Sequence edits in a minibinder designed against CopC

The target was the bacterial copper resistance protein CopC.

Target sequence: MKFRIVTGIILLIACAPVKTWAHAFPDHSEPTVGSTLRESPKIVKIWFDSYLESLFSSIEVFDQNQTRIDKKDGQVNEADPTLLSVNLPRLSPGLYTVRWVVVSRDGHKTEGDFKFRIEKP

Starting binder sequence: GSSREKLIKILEENIEYLEEQAEENPEEREKYEEYIEELREFIEFLENDGGPDEELYDEWMLAYFEYKHSDDPIDRRVGELYKDLIIELRRNQ

Predicted complex (target, then binder):
């Protein structure tokens, strides 16, 4: 009989709701969702509410013509696996769409997008 | 599907809770009624065969971020419902 059966008694005291899976979803970002910026950002960062699987997670940035304009170096940060980022060249004023696809380390895929705007000087 | 039905049930339970809060807090009744209206709209989307257009999706994402970062725990709860709605409707695309 294994020592793990003893933990069942502890569960009687700490009967919290069953731990549910978590789909990774953005907690915050830089640029902030829907923001209007005075200057071209050098990077897009998205911090997720869950750890990401690097191999299946991606981030892309598109201009109003649906042209991809990021540096194609999107990555999950090694020191902080909730952080997905991609570098940007200098961008012209306009509306930009950040598109992301992530897989949490629990294996759940989610995807979404958000926009930011760069104001004319 | 059954995940959609579970979400509708969760939304209905939250509407009942907010109705109780509106009764217990008449000075804030309009605030609670606004939440309830939003949740009823979510249920309508889940019951109909379709998802938000791009403009409405962008509005939901903005609302999600606003609610998620609020100091009000009820706002944060509503924010979690926005997340659940967005995930559910994207699952069927």
């Amino acid at each position: 009989m294994k020592f793990r059966i003893v933990t069942g008694i502890i569960l009687l005291i700490a009967c919290a709701p069953v731990k549910t899976w978590a789909h990774a979803f953005p907690d915050h970002s830089e640029p902030t969702v829907g923001s209007t910026l005075r200057e071209s950002p050098k990077i897009v960062k998205i911090w997720f509410d869950s750890y990401l699987e690097s191999l299946f997670s991606s981030i892309e940035v598109f201009d109003q013509n649906q042209t991809r304009i990021d540096k194609k170096d999107g990555q999950v940060n090694e020191a902080d696996p909730t952080l997905l980022s991609v570098n940007l060249p200098r961008l012209s004023p306009g509306l930009y769409t950040v598109r992301w696809v992530v897989v949490s380390r629990d294996g759940h895929k989610t995807e979404g997008d958000f926009k930011f705007r760069i104001e004319k000087p | 599907g059954s995940s959609r039905e579970k979400l509708i049930k969760i939304l209905e339970e939250n509407i009942e809770y907010l109705e109780e809060q509106a009764e217990e807090n008449p000075e804030e009744r309009e605030k609670y009624e606004e939440y309830i209206e939003e949740l009823r709209e979510f249920i309508e989307f889940l019951e109909n065969d379709g998802g938000p257009d791009e403009e409405l999706y962008d509005e939901w994402m903005l609302a999600y971020f606003e609610y998620k970062h609020s100091d009000d725990p009820i706002d944060r709860r509503v924010g979690e419902l926005y997340k659940d709605l967005i995930i559910e409707l994207r699952r069927n695309q």

Nothing was measured in the lab; every structure and outcome here was computed by a model.

The first candidate was D58S/F65E, both in the binder's third helix. Asp58 had formed a salt bridge with target Lys115, and Phe65 had rested against target Pro26, Asp27, His28 and Val33. The pair was predicted to be very harmful, and the starting design remained the parent sequence. The model could not place the binder reliably, perhaps because Glu65 brought a negative charge toward target Asp27 while Ser58 gave up a salt bridge.

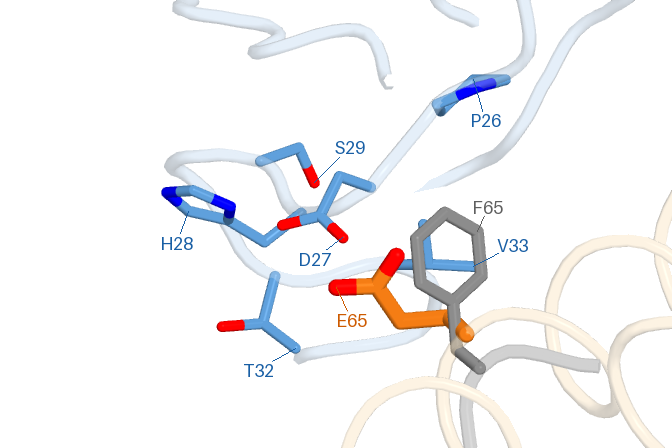
F65E on the parent's pose near target Pro26, Asp27, His28 and Val33, with the old side chain gray, the new one orange and target residues blue. Here and below, any dashes link polar atoms that lie close in one sampled model; the text follows the consensus of the predictions, so the two can differ.

In Y57K/I86D, the binder gave up Tyr57, which had hydrogen-bonded to the backbone of target Asp113, and Ile86, which had reached target Phe25 from the fourth helix. This candidate was far less likely to bind, by the model, and was dropped. No dependable complex emerged. A carboxylate is costly to bury against an aromatic ring, so Asp86 was one plausible cause.

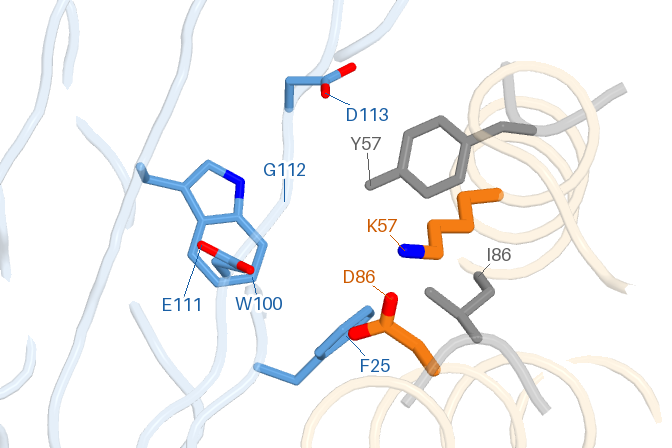
Y57K and I86D on the parent's pose, with target Phe25 and Asp113.

E54W/I87N replaced binder Glu54, a salt-bridge partner of target Lys115, and Ile87, which had touched target His23, Phe25 and Thr110. A much weaker binder was expected, so the parent sequence stayed. The new contacts were uncertain, but the edits probably removed a charge pair from one helix and nonpolar packing from the other.

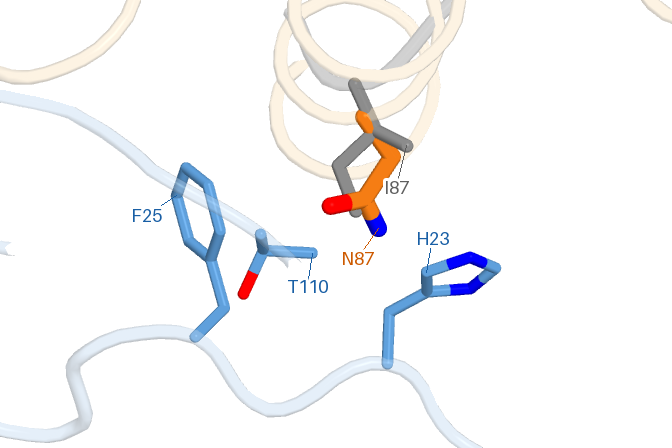
I87N on the parent's pose, with target His23, Phe25 and Thr110.

K68G/H69R changed two binder residues that had held target Asp27, Lys68 by a salt bridge and His69 by a hydrogen bond to its backbone. The edits were predicted to be strongly deleterious and were discarded. The binder's position was unresolved. Glycine cannot form that bridge and tends to loosen helices, which an arginine next door may have been unable to offset.

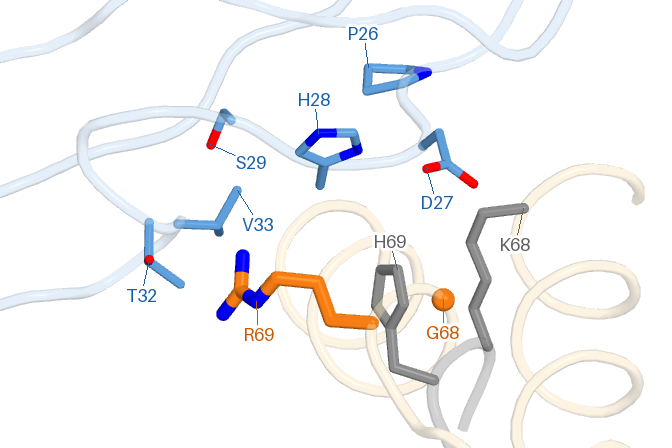
K68G and H69R on the parent's pose, around target Asp27 and His28.

Next came D58E/M61A/F65R/K68P, all in the third helix. Binder Asp58 and Lys68 had paired with target Lys115 and Asp27, Met61 had met target Phe25, and Phe65 had covered target Pro26 to His28 and Val33. The model rated binding much less likely, and the set was rejected. It offered no trustworthy arrangement. Proline may have disrupted the helix, though the other edits could also have contributed.

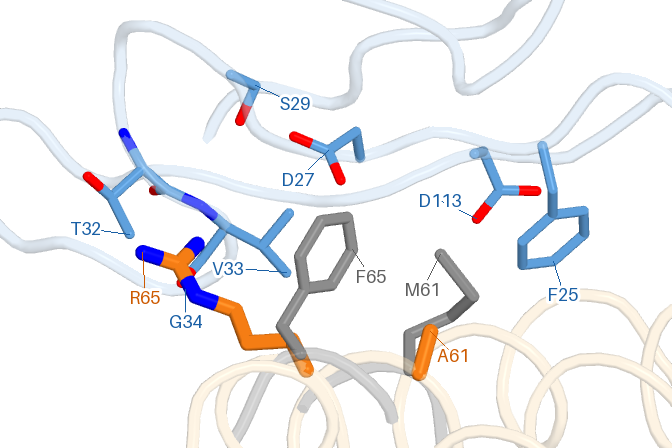
M61A and F65R on the parent's pose, with target Phe25, Asp27 and Val33.

K83N/I87R altered the fourth helix. Binder Lys83 had hydrogen-bonded to the backbone of target His23, lain against target Phe25 and bridged to target Asp49, with Ile87 packed alongside. Predicted to be severely harmful, the pair was not kept. Contacts could not be assigned, but asparagine was probably too short to do lysine's work, and arginine may have crowded the space beside target Phe25.

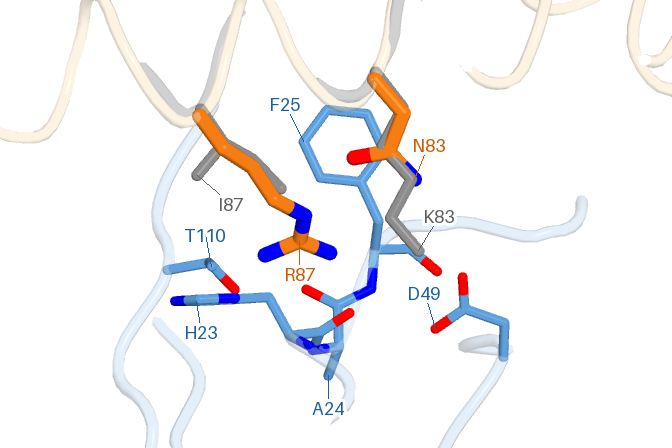
K83N and I87R on the parent's pose, with target His23, Phe25 and Asp49.

F65Y/K68Y added a hydroxyl to the binder ring that had touched target Pro26 to His28 and Val33, and replaced the lysine paired with target Asp27. This was expected to be a far weaker binder, and the parent sequence stood. No clear binding mode was found. Two bulky rings a helical turn apart may have fitted poorly, and the positive charge was gone.

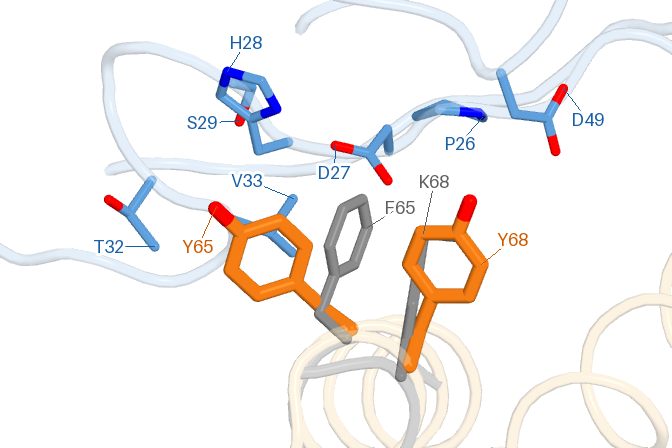
F65Y and K68Y on the parent's pose, with target Asp27, His28 and Val33.

Y64A/F65M/K68R/I86K followed. Binder Tyr64 and Ile86 had both contacted target Phe25, Tyr64 also hydrogen-bonding to the backbone of target Pro26, while Phe65 and Lys68 had met target Asp27. The combination was predicted to be highly deleterious and was set aside. With no reliable complex to inspect, thinner nonpolar packing around target Phe25 was only a possible explanation.

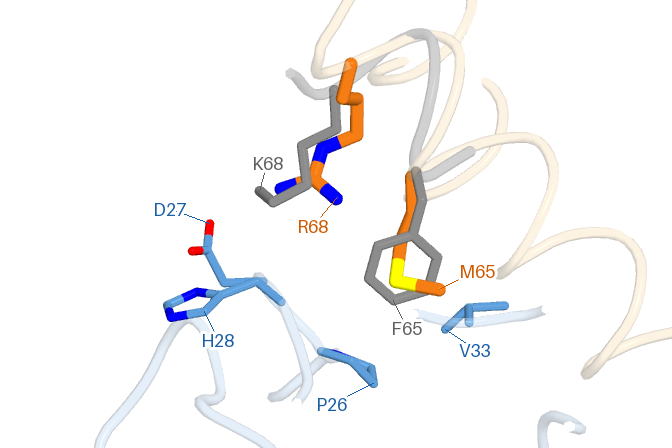
F65M and K68R on the parent's pose, with target Pro26, Asp27, His28 and Val33.

Y57L/L62E exchanged binder Tyr57, which had leaned on target Asp113, and Leu62, which had leaned on target Val33. By the model, binding became far less likely, and neither edit was retained. The placement was doubtful. Leucine lacks tyrosine's hydroxyl, and a charged glutamate may have been a poor neighbor for the target's valine.

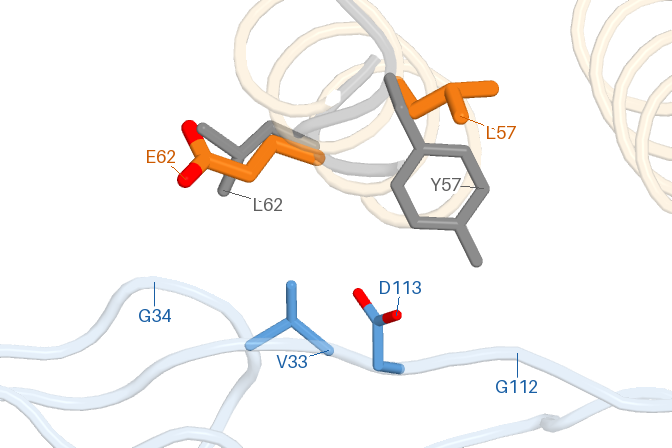
Y57L and L62E with target Val33, Gly34 and Asp113.

M61F/K83M/I87L/R90H changed three binder residues that had bordered target Phe25, along with Arg90, which had formed a salt bridge with target Asp113. The prediction was for a much weaker binder, so the parent sequence was unchanged. The interface could not be read with confidence. More hydrophobic side chains apparently did not make up for removing the charges facing target Asp49 and Asp113.

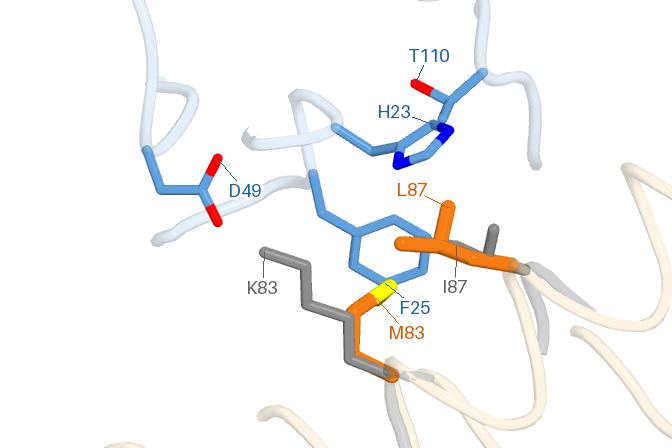
K83M and I87L on the parent's pose, with target His23, Phe25, Asp49 and Thr110.

In L62H/Y64F/F65R/K83R, the outgoing Leu62 and Phe65 had shared target Val33, while Tyr64 and Lys83 had flanked target Phe25 and bonded to the nearby backbone. The set was predicted to be very harmful and went no further. No firm docking resulted. Loss of the Tyr64 hydroxyl or a charge at position 65 could have been responsible, but the effects were inseparable.

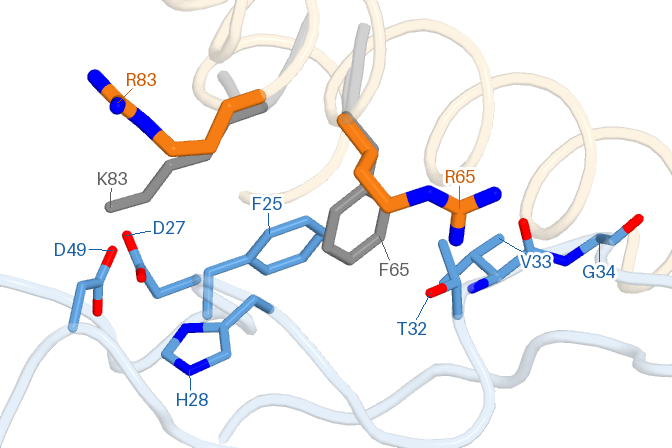
F65R and K83R on the parent's pose, with target Phe25, Asp27, Val33 and Asp49.

Y64L/F65L/K83Y/R91N again replaced binder Tyr64 and Lys83 beside target Phe25 and Phe65 beside target Val33, plus Arg91, which had only grazed target His23. The candidate was much less likely to bind, by the model, and was abandoned. Its contacts were undetermined. It could no longer make the original hydrogen bond to target Pro26 or the salt bridge to target Asp49, which may have mattered.

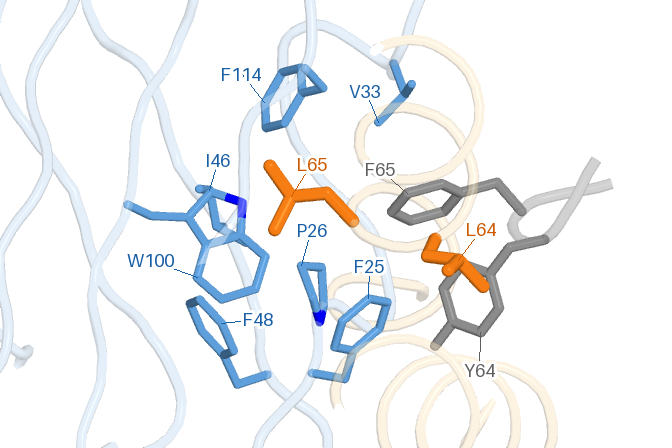
Y64L and F65L on the parent's pose, with target Phe25, Pro26 and Val33.

D58S/R90S put serines where binder Asp58 and Arg90 had bridged to target Lys115 and Asp113. A far weaker binder was expected, and the parent sequence was kept. Ser58 scarcely reached target Lys115, and Ser90 only brushed target Glu111. Elsewhere, binder His69 lost its packing against target Asp27, Lys83 its hydrogen bond to target His23, and Ile87 its contact with target Thr110. This suggested that the two bridges together helped seat the whole binder.

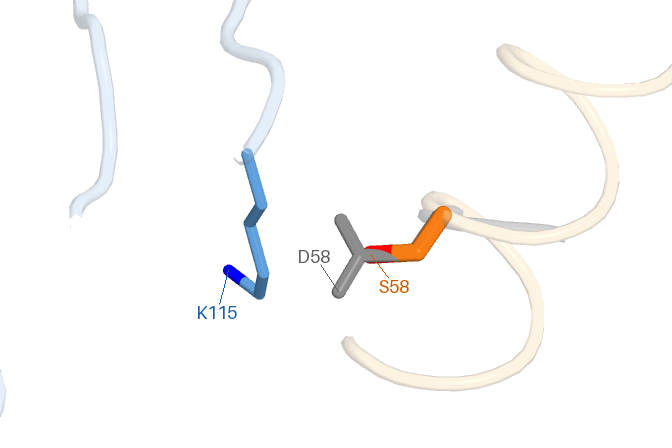
D58S beside target Lys115, with the parent laid onto the new pose.

L62Y/F65V/K83R/I87F edited binder Leu62 and Phe65, neighbors of target Val33, and Lys83 and Ile87, neighbors of target His23 and Phe25. The model predicted a strongly deleterious effect, and the edits were left behind. It settled on no convincing complex. The new rings at positions 62 and 87 may have been too large for sites that had held aliphatic side chains.

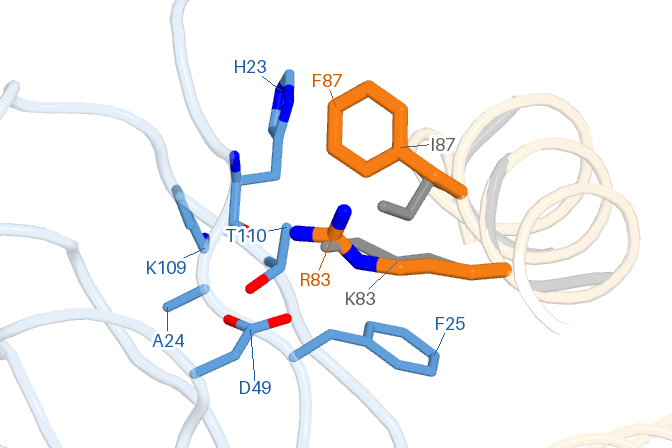
K83R and I87F on the parent's pose, with target His23, Phe25, Asp49 and Thr110.

Before E54R/Y57Q/F65L/I86V, binder Glu54 and Tyr57 had engaged Lys115 and Asp113 on a target strand, while Phe65 and Ile86 had touched Val33 and Phe25 in target loops. Binding was predicted to be far less likely, so the candidate was dropped. Although the geometry was uncertain, reversing the charge at position 54 plausibly turned attraction to target Lys115 into repulsion.

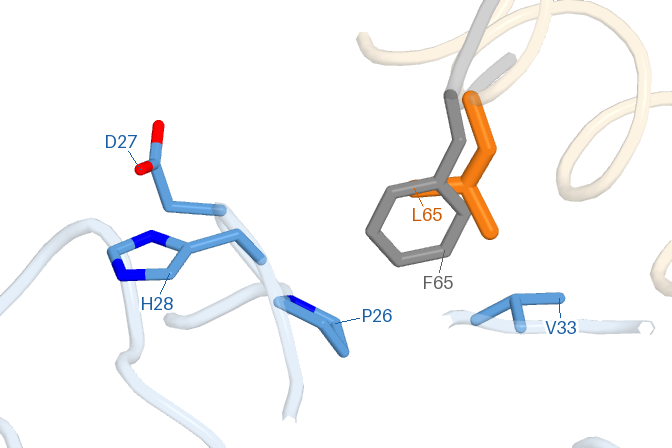
F65L on the parent's pose, with target Pro26, Asp27, His28 and Val33.

L62Q/F65I/K83R/I86Q replaced binder Leu62 and Phe65, which had both touched target Val33, and Lys83 and Ile86, which had both touched target Phe25. The set was predicted to be beneficial and became the parent sequence. Gln62 reached target Gly34 as well as Val33, Ile65 touched only target Val33, and binder Met61 now joined them there. Arg83 kept the lysine's contacts with target His23, Phe25 and Asp49, and Gln86 stayed against target Phe25, although binder Tyr57 lost its hold on target Asp113.

A compact isoleucine and two uncharged glutamines may have let the helices settle more closely around target Val33. No edit could be credited alone, and K83R had also appeared in two rejected candidates.

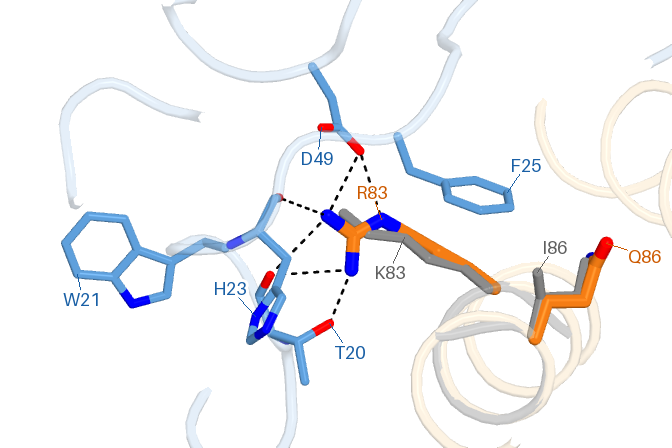
K83R and I86Q near target His23, Phe25 and Asp49, with the previous parent laid onto the new pose.

D58E/M61V/K68L/Q86A was made on this new parent sequence, where Asp58 had touched target Lys115, Met61 had spanned target Phe25 and Val33, Lys68 had bridged to target Asp27, and Gln86 had met target Phe25. It was expected to be a much weaker binder and was not carried forward. No credible placement was obtained. Shorter side chains at 61 and 86 probably left gaps, and leucine could not supply the salt bridge.

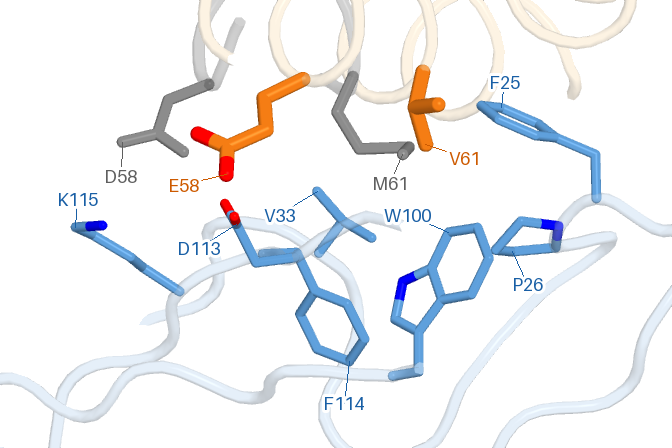
D58E and M61V on the parent's pose, with target Phe25, Val33 and Lys115.

K68R/Q86M changed binder Lys68, the partner of target Asp27, and Gln86, which had rested on target Phe25. The pair was predicted to be helpful and was adopted. Arg68 preserved the salt bridge, and Met86 preserved the contact with the ring. Binder Tyr57 regained its packing and backbone hydrogen bond at target Asp113, and Glu54 now also lay against target Lys115. Flexible, nonpolar methionine may have suited the ring better than glutamine, and arginine pairs well with carboxylates, but neither edit was tested alone.

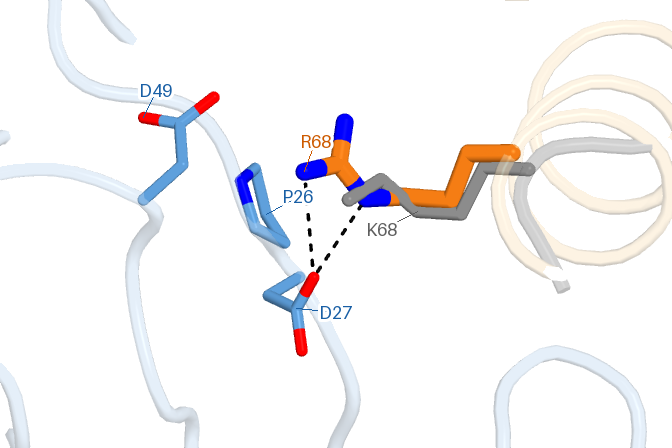
K68R with target Pro26, Asp27 and Asp49.

That candidate was the best overall. It carried L62Q/F65I/K68R/K83R/I86M relative to the start and was far more likely to bind, by the model, with a confidently predicted interface.

Final binder sequence: GSSREKLIKILEENIEYLEEQAEENPEEREKYEEYIEELREFIEFLENDGGPDEELYDEWMQAYIEYRHSDDPIDRRVGELYRDLMIELRRNQ

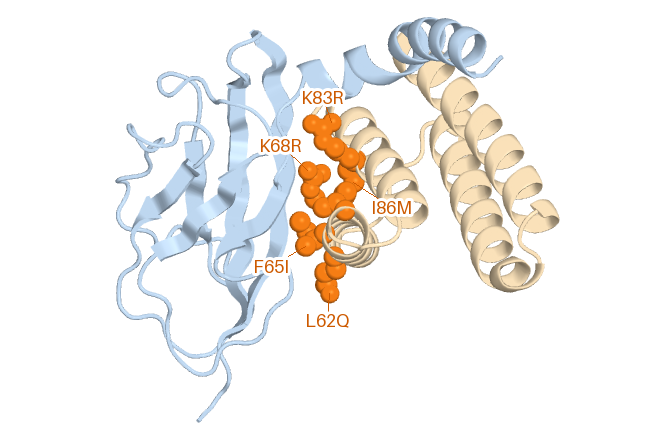
The whole final complex, with the target pale blue, the binder pale orange and side chains that differ from the start as orange spheres.

Overall, the predictions favored a binder whose third and fourth helices enclosed two nonpolar target residues. Target Phe25 was surrounded by binder Met61, Tyr64, Arg83, Met86 and Ile87, all offering substantial nonpolar surface. Target Val33 was covered by the uncharged binder residues Met61, Gln62 and Ile65, so position 65 did not need an aromatic ring.

Around this packing, the predictions favored complementary charges: arginines at binder positions 68, 83 and 90 for target Asp27, Asp49 and Asp113, and acidic residues at 54 and 58 for target Lys115. Binder Tyr57, Tyr64, His69 and Arg83 added hydrogen bonds to the target backbone at Asp113, Pro26, Asp27 and His23, respectively.

The predictions disfavored candidates that removed or reversed those charges, put charged residues at binder positions 62, 65, 86 or 87, shortened Met61, added rings at 62 or 87, or placed glycine or proline in the third helix. Since every candidate combined edits, these preferences were inferred from combinations and remained tentative for any single position.